# Nanobody edits against holo-[acyl-carrier-protein] synthase

The target is holo-[acyl-carrier-protein] synthase from Gammaproteobacteria.

Target sequence: MIGLGTDIIKTSRIEAALSRHGDRFVHRILSAGERVRYRPGDVHFLAKSFAAKEAVAKALGTGFREGIGWRHIIIERDTLGAPVVRLEGAAAKRLIKIGGKRVLLSIADEYDCALAHAAVV

Starting nanobody, numbered sequentially: QVQLQESGGGLVQPGGSLRLSCAASGFIFSRYSMSWVRQAPGEGREWVSSITPLARLKYYADSVKGRFTIARDNVKNTLYLLMDSLKSDDTAVYYCAKLGSSRYYGGDYDYWGQGTQVTVSS

In silico complex, binder last:
Amino acid sequence: MIGLGTDIIKTSRIEAALSRHGDRFVHRILSAGERVRYRPGDVHFLAKSFAAKEAVAKALGTGFREGIGWRHIIIERDTLGAPVVRLEGAAAKRLIKIGGKRVLLSIADEYDCALAHAAVV
Amino acid sequence: QVQLQESGGGLVQPGGSLRLSCAASGFIFSRYSMSWVRQAPGEGREWVSSITPLARLKYYADSVKGRFTIARDNVKNTLYLLMDSLKSDDTAVYYCAKLGSSRYYGGDYDYWGQGTQVTVSS
Repeated sequence: MIGLGTDIIKTSRIEAALSRHGDRFVHRILSAGERVRYRPGDVHFLAKSFAAKEAVAKALGTGFREGIGWRHIIIERDTLGAPVVRLEGAAAKRLIKIGGKRVLLSIADEYDCALAHAAVV
Repeated sequence: QVQLQESGGGLVQPGGSLRLSCAASGFIFSRYSMSWVRQAPGEGREWVSSITPLARLKYYADSVKGRFTIARDNVKNTLYLLMDSLKSDDTAVYYCAKLGSSRYYGGDYDYWGQGTQVTVSS
């Protein structure tokens, strides 16, 4: 295990950000492919996505620096519905640079928060 | 046990109004986004409207914008849909749906009500 990241976010902070910034917030966080699954006003989906991408960025060791953006970290589902990470652009280059092969991701939530853990292996 | 029970449907003339209600129990209602979704005979389910947990944001499909109003009462754990200027195209079963699937990553509805029939006919 080369890197580890964790993040937790309150759903109320996501609702506030969505209220302040509207669809710009959604488009900042989610790639076009990811937005296909987004339903308008789905605060929990956005909270999970936010926490997951923050955790992945931390596991890469940079956060959202070194040209790594939100949409370079793409969260997909496998056939059982579990989250799978695909990296693009600067995030993919960073993974290779630190000697990583892939990123593992786990997401949990409660009624008021989303939690994510990411590991570079 | 999450339960969603819709009521307030019925037969109405074009141009008329109805108010749908959805009583929610078995979860902390004020913490979840809620949606109305409808299904006309022989068609797939169509998203109608959504409301965020604190009711700070409300969203409408283009087909109902300006005619329908979504609201929630977080004290009574009740979701509402006020439908004005009803048209024949609004005839459908209307479902209350809870967002925030815990099983899957993605924007899935995890619980649905039984539905209430709305019929708009002369």

Every structure and binding effect here is computed, not measured.

## CDR3 and its CDR1 neighbours

Binder Leu99 touches target Arg39 and Asp42. Binder Tyr105 sits among target Phe45, Lys48, Ile75, Arg77, Pro83 and Ile107, hydrogen-bonding to Ser49, Arg77 and Gly81. Consider arginine in place of Leu99 and tryptophan in place of Tyr105. Do they raise, lower or preserve binding?

Prediction: They raise it, and this mutant becomes the reference, the design that further edits build on and are compared with. Arg99 forms a salt bridge with target Asp42 and hydrogen-bonds to the Arg37 backbone, despite the positive Arg39 nearby. Trp105 makes a backbone hydrogen bond with target Ala82. Charge pairing plausibly helps, but neither edit can be credited separately.

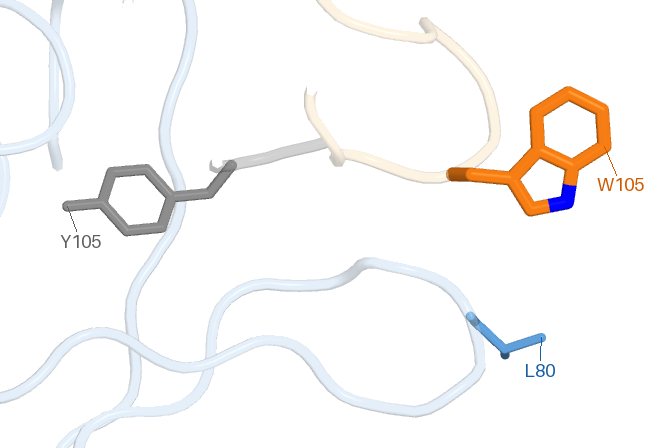
Tryptophan in place of Tyr105 near target Leu80, with the old binder overlaid on the new pose (old side chain gray, new orange, target blue). Each close-up shows one of several predicted models, with close polar atoms joined by dashes; a bond that most other predictions lack is treated as absent in the text.

Binder Gly106 only grazes target Arg77 and Gly81. Is leucine in place of Gly106 deleterious to binding?

Prediction: No, it is neutral, and the reference stays. Leu106 meets target Leu80, a hydrophobic contact that apparently adds little.

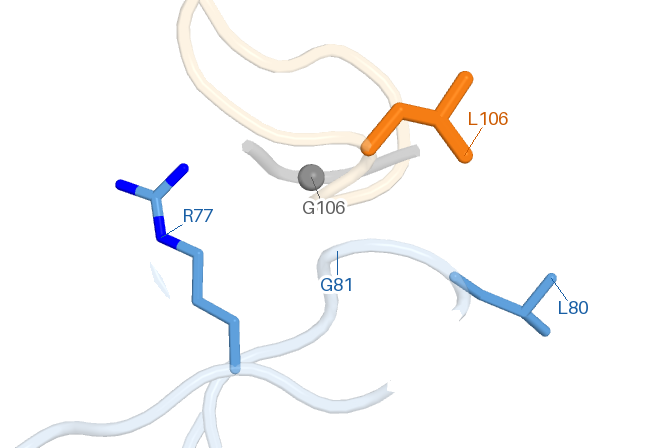
Leucine in place of Gly106, with target Arg77, Leu80 and Gly81.

Binder Tyr32 rests against target His44 and Tyr111, while binder Arg99 engages target Arg37, Arg39 and Asp42. Are phenylalanine in place of Tyr32 and lysine in place of Arg99 worth it?

Prediction: Probably not; binding is expected to fall sharply. Phe32 keeps the ring's contacts and Lys99 keeps the salt bridge, but hydrogen bonds to the target backbone at Arg37, Pro40 and Val43 disappear. The tyrosine hydroxyl, arginine's branched tip or both may matter.

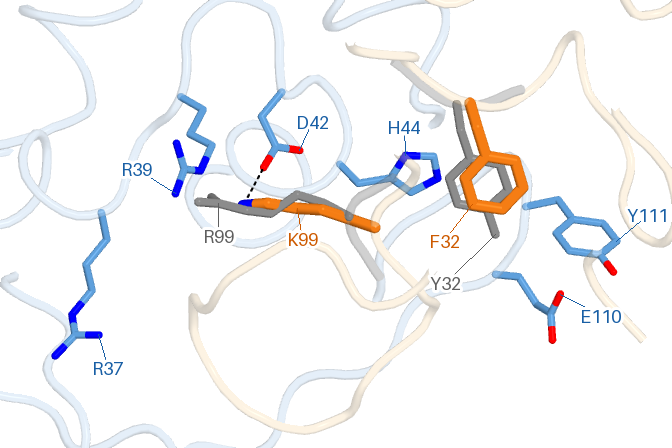
Lysine in place of Arg99 and phenylalanine in place of Tyr32, with target Arg37, Arg39, Asp42, His44 and Tyr111.

Binder Arg31 leans on target Tyr111, and binder Ser101 hydrogen-bonds to target Lys48 and Asp109. True or false: with histidine in place of Arg31 and threonine in place of Ser101, the mutant binds less well than the reference?

Prediction: True, so neither edit is kept. His31 still touches target Tyr111, but Thr101 loses the serine's hydrogen bonds. Those losses may contribute, though either edit could be responsible.

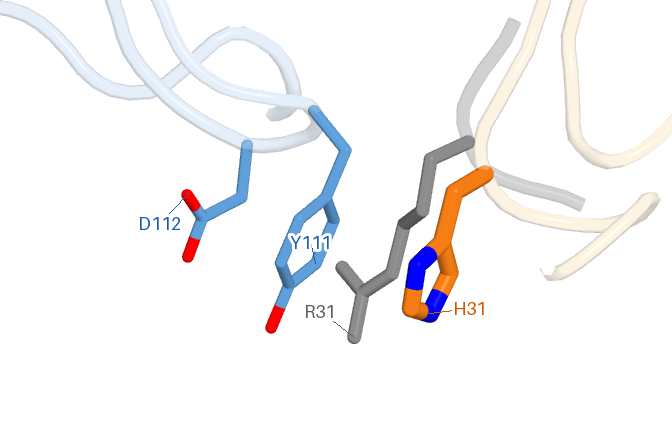
Histidine in place of Arg31, with target Tyr111 and Asp112.

Binder Arg99 pairs with target Asp42, while binder Gly107 skims target Arg77 and Gly81. Is the mutant with tryptophan in place of Arg99 and tyrosine in place of Gly107 a better binder than the reference?

Prediction: No, it is a far poorer one. Its placement on the target is too uncertain to describe contacts. Tryptophan cannot form a salt bridge, and the added rings may crowd CDR3, but either explanation is conjecture.

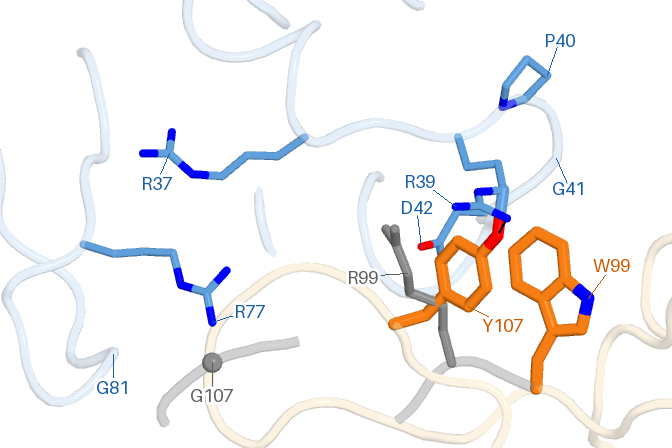
Tryptophan in place of Arg99 and tyrosine in place of Gly107, with target Arg39, Asp42, Arg77 and Gly81.

## CDR2 and the surrounding loops

Binder Ile28, in CDR1, touches target Tyr111; binder Pro53, in CDR2, lies against target Glu15 and Val43. Do tryptophan in place of Ile28 and aspartate in place of Pro53 improve recognition of the target?

Prediction: No, recognition worsens greatly. Trp28 retains its partner, but Asp53 puts negative charge beside target Glu15, which loses its hydrogen bond with binder Leu54. Repulsion is a likely cause, although the edits are not separated.

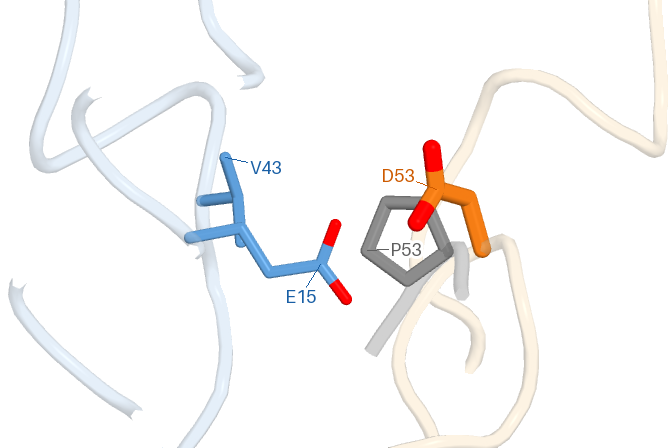
Aspartate in place of Pro53, with target Glu15 and Val43.

Binder Ser33 hydrogen-bonds to the target backbone at Gly41 and Val43, and binder Leu54 holds target Glu15 through packing and a backbone hydrogen bond. Consider tyrosine in place of Ser33 and histidine in place of Leu54. Do they raise, lower or preserve binding?

Prediction: They lower it, and the reference stands. Tyr33 finds hydrogen bonds to target Pro40 and His44, but His54 makes no lasting contact. The new bonds seemingly fail to offset the losses around CDR1 and CDR2.

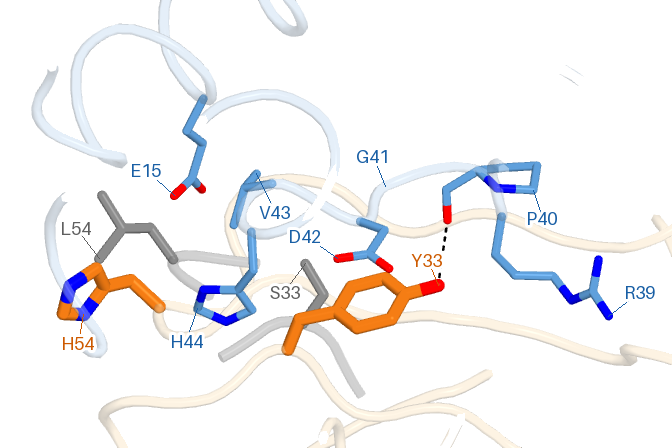
Tyrosine in place of Ser33 and histidine in place of Leu54, with target Glu15 and Arg39 through His44.

Binder Tyr59 covers target Pro40 and Gly41, while binder Gly107 brushes target Arg77 and Gly81. Are tryptophan in place of Tyr59 and isoleucine in place of Gly107 deleterious to binding?

Prediction: No, together they are neutral, and are not kept. Trp59 additionally reaches target Leu18, and Ile107 rests on target Gly81. Losses elsewhere, including binder Thr52's hydrogen bond to target Glu15, may cancel the extra packing.

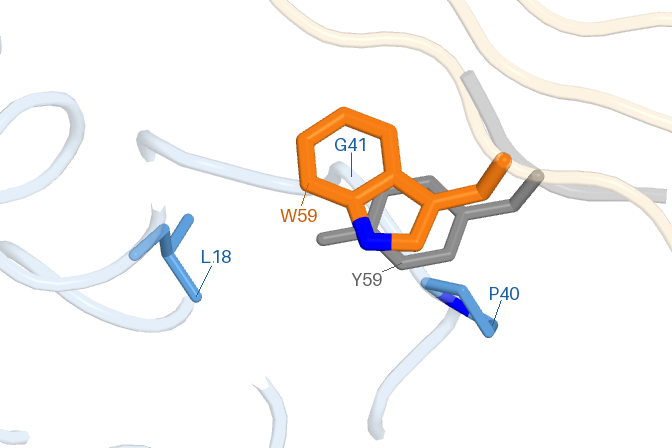
Tryptophan in place of Tyr59, with target Leu18, Pro40 and Gly41.

## Around target Tyr111 and Gly81

Binder Arg31 contacts target Tyr111, and binder Gly106 scarcely reaches target Arg77 and Gly81. Are serine in place of Arg31 and leucine in place of Gly106 worth it?

Prediction: Probably, yes. A gain in binding is expected, and this mutant becomes the reference. Ser31 still touches target Tyr111, and Leu106 lies against target Arg77. Because the leucine alone is neutral, the serine appears to matter, by itself or in combination; its contacts do not explain why.

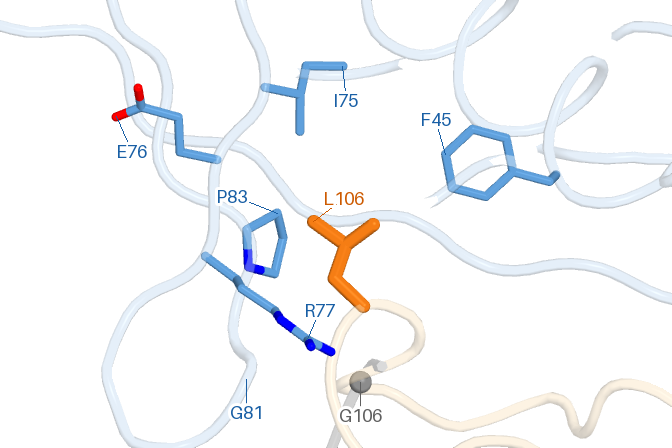
Leucine in place of Gly106 near target Phe45, Arg77, Gly81 and Pro83, with the old binder overlaid on the new pose.

Binder Ala55 lightly touches target Glu15, and binder Tyr104 lies over target Gly81 and Ala82. True or false: with glycine in place of Ala55 and valine in place of Tyr104, the mutant binds less well than the reference?

Prediction: True, and both edits are dropped. Gly55 remains marginal, while Val104 has no stable target contact. Valine may be too short to replace the ring, and glycine may loosen CDR2.

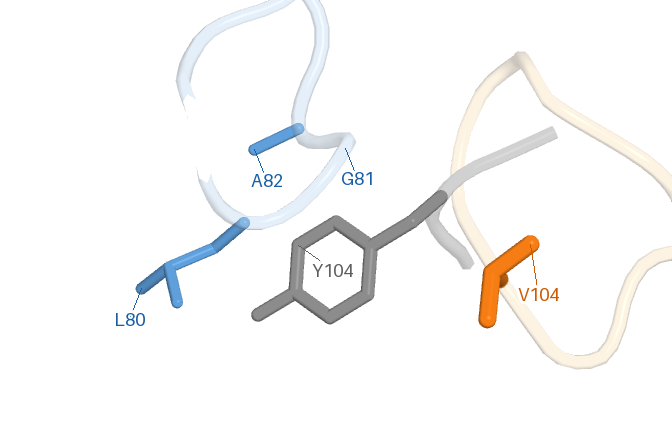
Valine in place of Tyr104, with target Leu80, Gly81 and Ala82.

Binder Ile28 meets target Tyr111, whereas binder Tyr109 has no consistent target partner. Is the mutant with alanine in place of Ile28 and asparagine in place of Tyr109 a better binder than the reference?

Prediction: No, they are on par, so the reference stays. Ala28 still reaches target Tyr111 and Asn109 remains unengaged, suggesting that neither position needs bulk.

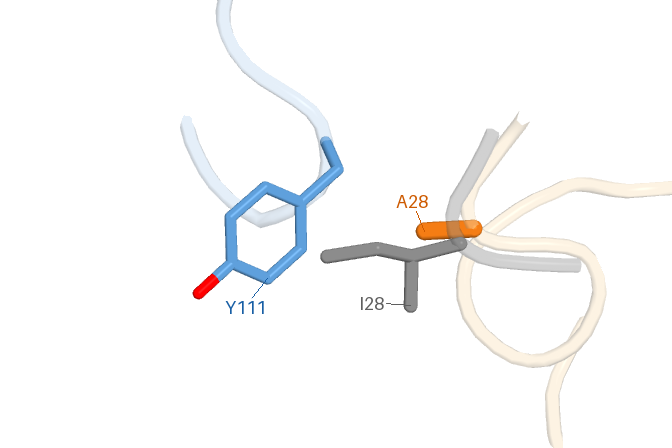
Alanine in place of Ile28, with target Tyr111.

## CDR2 at the target helix, CDR3 at the strands

Binder Leu57 nestles against Leu18 and Ser19 on a target helix. Does tryptophan in place of Leu57 improve recognition?

Prediction: No, recognition becomes much worse. Trp57 hydrogen-bonds to target Ser19 but gives up target Leu18. This lone edit suggests that leucine's compact hydrophobic fit is worth more than a large ring with a polar contact.

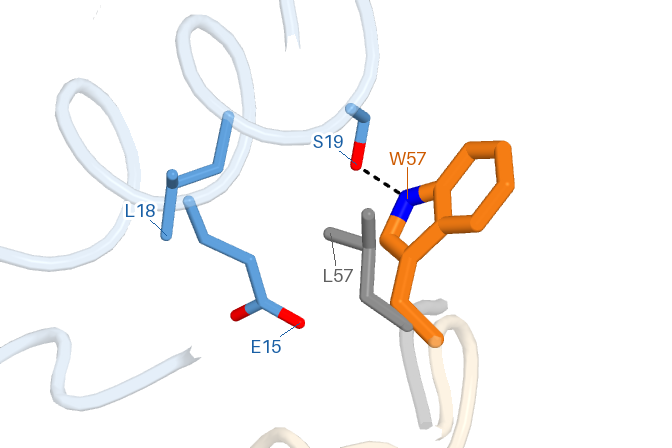
Tryptophan in place of Leu57, with target Glu15, Leu18 and Ser19.

Binder Pro53 now rests on target Val43, and binder Leu106 on target Arg77. Consider valine in place of Pro53 and tyrosine in place of Leu106. Do they raise, lower or preserve binding?

Prediction: They lower it greatly. The Val53 backbone hydrogen-bonds to target Glu15, but both positions lose their previous packing, and Tyr106 merely skims target Leu80 through Ala82. Proline's rigid ring may shape CDR2, which would also fit the aspartate mutant, though neither mutant isolates position 53.

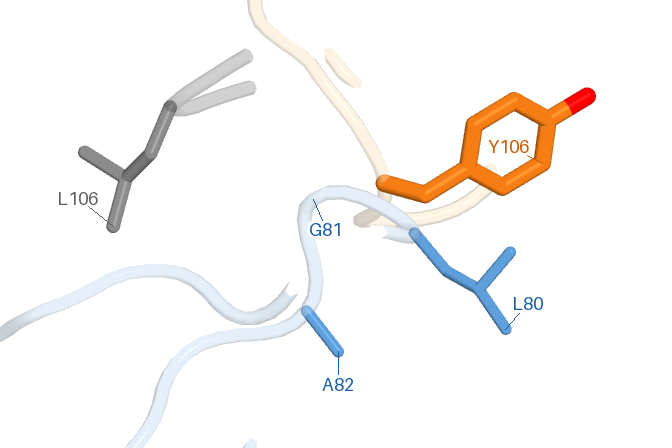
Tyrosine in place of Leu106 near target Leu80, Gly81 and Ala82, with the old binder overlaid on the new pose.

Binder Gly100 just reaches target Lys48. Is threonine in place of Gly100 deleterious to binding?

Prediction: No, it is neutral, and glycine stays. Thr100 finds no lasting target contact, so its side chain seems tolerated without contributing.

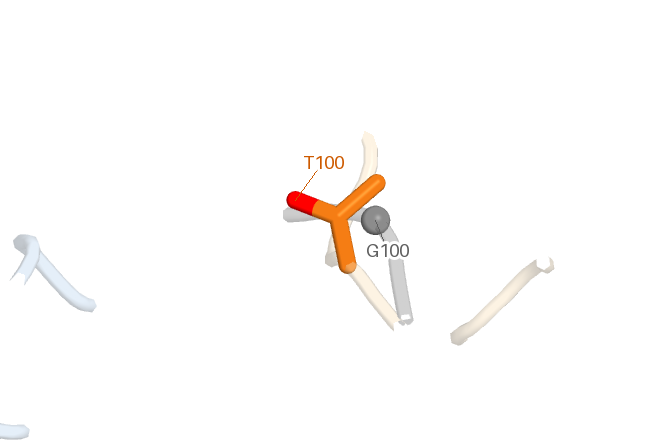
Threonine in place of Gly100, with no target residue near enough to draw.

Binder Ile28 sits against target Tyr111, and binder Ser101 hydrogen-bonds to target Asp109. Are leucine in place of Ile28 and threonine in place of Ser101 worth it?

Prediction: Not for binding; no change is expected, and neither is kept. Leu28 preserves its contact, while Thr101 hydrogen-bonds to target Lys48 instead. Retaining a polar partner may explain why threonine is tolerated here, whereas it lacks one in the poorer His31 mutant.

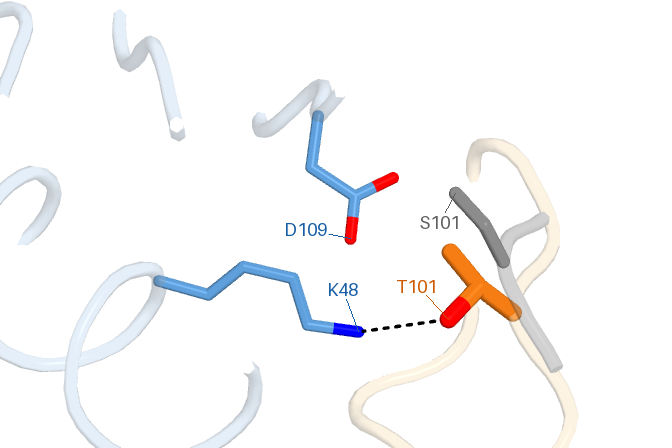
Threonine in place of Ser101, with target Lys48 and Asp109.

Binder Ala55 makes only glancing contact with target Glu15. True or false: with leucine in place of Ala55, the mutant binds less well than the reference?

Prediction: False; it is expected to bind better, and becomes the reference. Leu55 presses against target Glu15 and hydrogen-bonds to it through its own backbone, while binder Leu54 gains target Ser12. The longer side chain probably seats CDR2 against helix surface that alanine and glycine hardly reach.

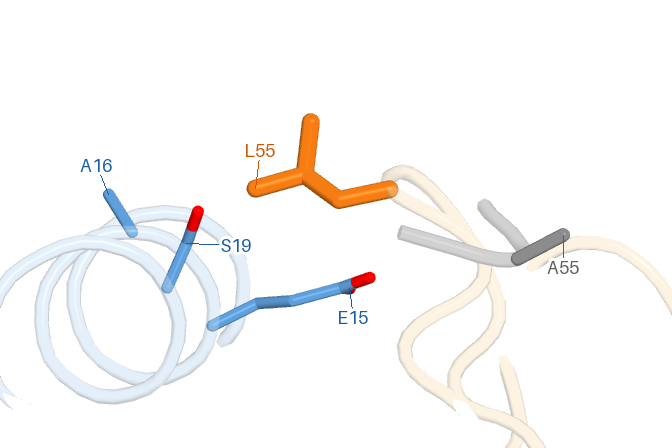
Leucine in place of Ala55 near target Glu15, Ala16 and Ser19, with the old binder overlaid on the new pose.

## The whole interface

The best design overall carries Ser31, Leu55, Arg99, Trp105 and Leu106, and is predicted to bind far better than the starting nanobody, in a confidently modelled complex.

Final sequence: QVQLQESGGGLVQPGGSLRLSCAASGFIFSSYSMSWVRQAPGEGREWVSSITPLLRLKYYADSVKGRFTIARDNVKNTLYLLMDSLKSDDTAVYYCAKRGSSRYWLGDYDYWGQGTQVTVSS

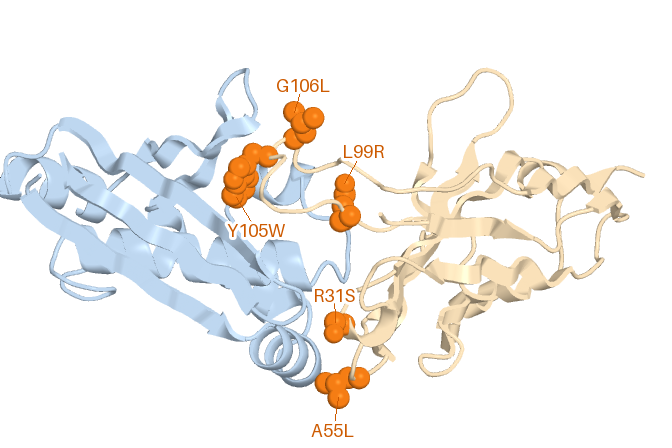
The final complex, with the target pale blue, the binder pale orange and the changed side chains as orange spheres.

At the target helix, the predictions favor an uncharged CDR2 surface: binder Thr52, Pro53, Leu54 and Leu55 gather around target Glu15, and binder Leu57 fits against target Leu18. Along the target loop from Arg39 to Asp42, they favor small hydrogen-bonding side chains at binder positions 33 and 50, aromatic rings at 47 and 59, and complementary charges, with binder Arg99 facing target Asp42 and binder Asp110 facing target Arg39.

On the target strands, the favored combination is binder Trp105 flanked by Tyr104 and Leu106. Near target Tyr111 it is binder Ser31 with Tyr32, while position 28 accepts several aliphatic side chains.

The predictions argue most directly against tryptophan at binder position 57. From paired edits, they also caution against replacing Pro53, particularly with an acid beside target Glu15, exchanging Arg99 for lysine or tryptophan, enlarging Ser33 or shortening Tyr104.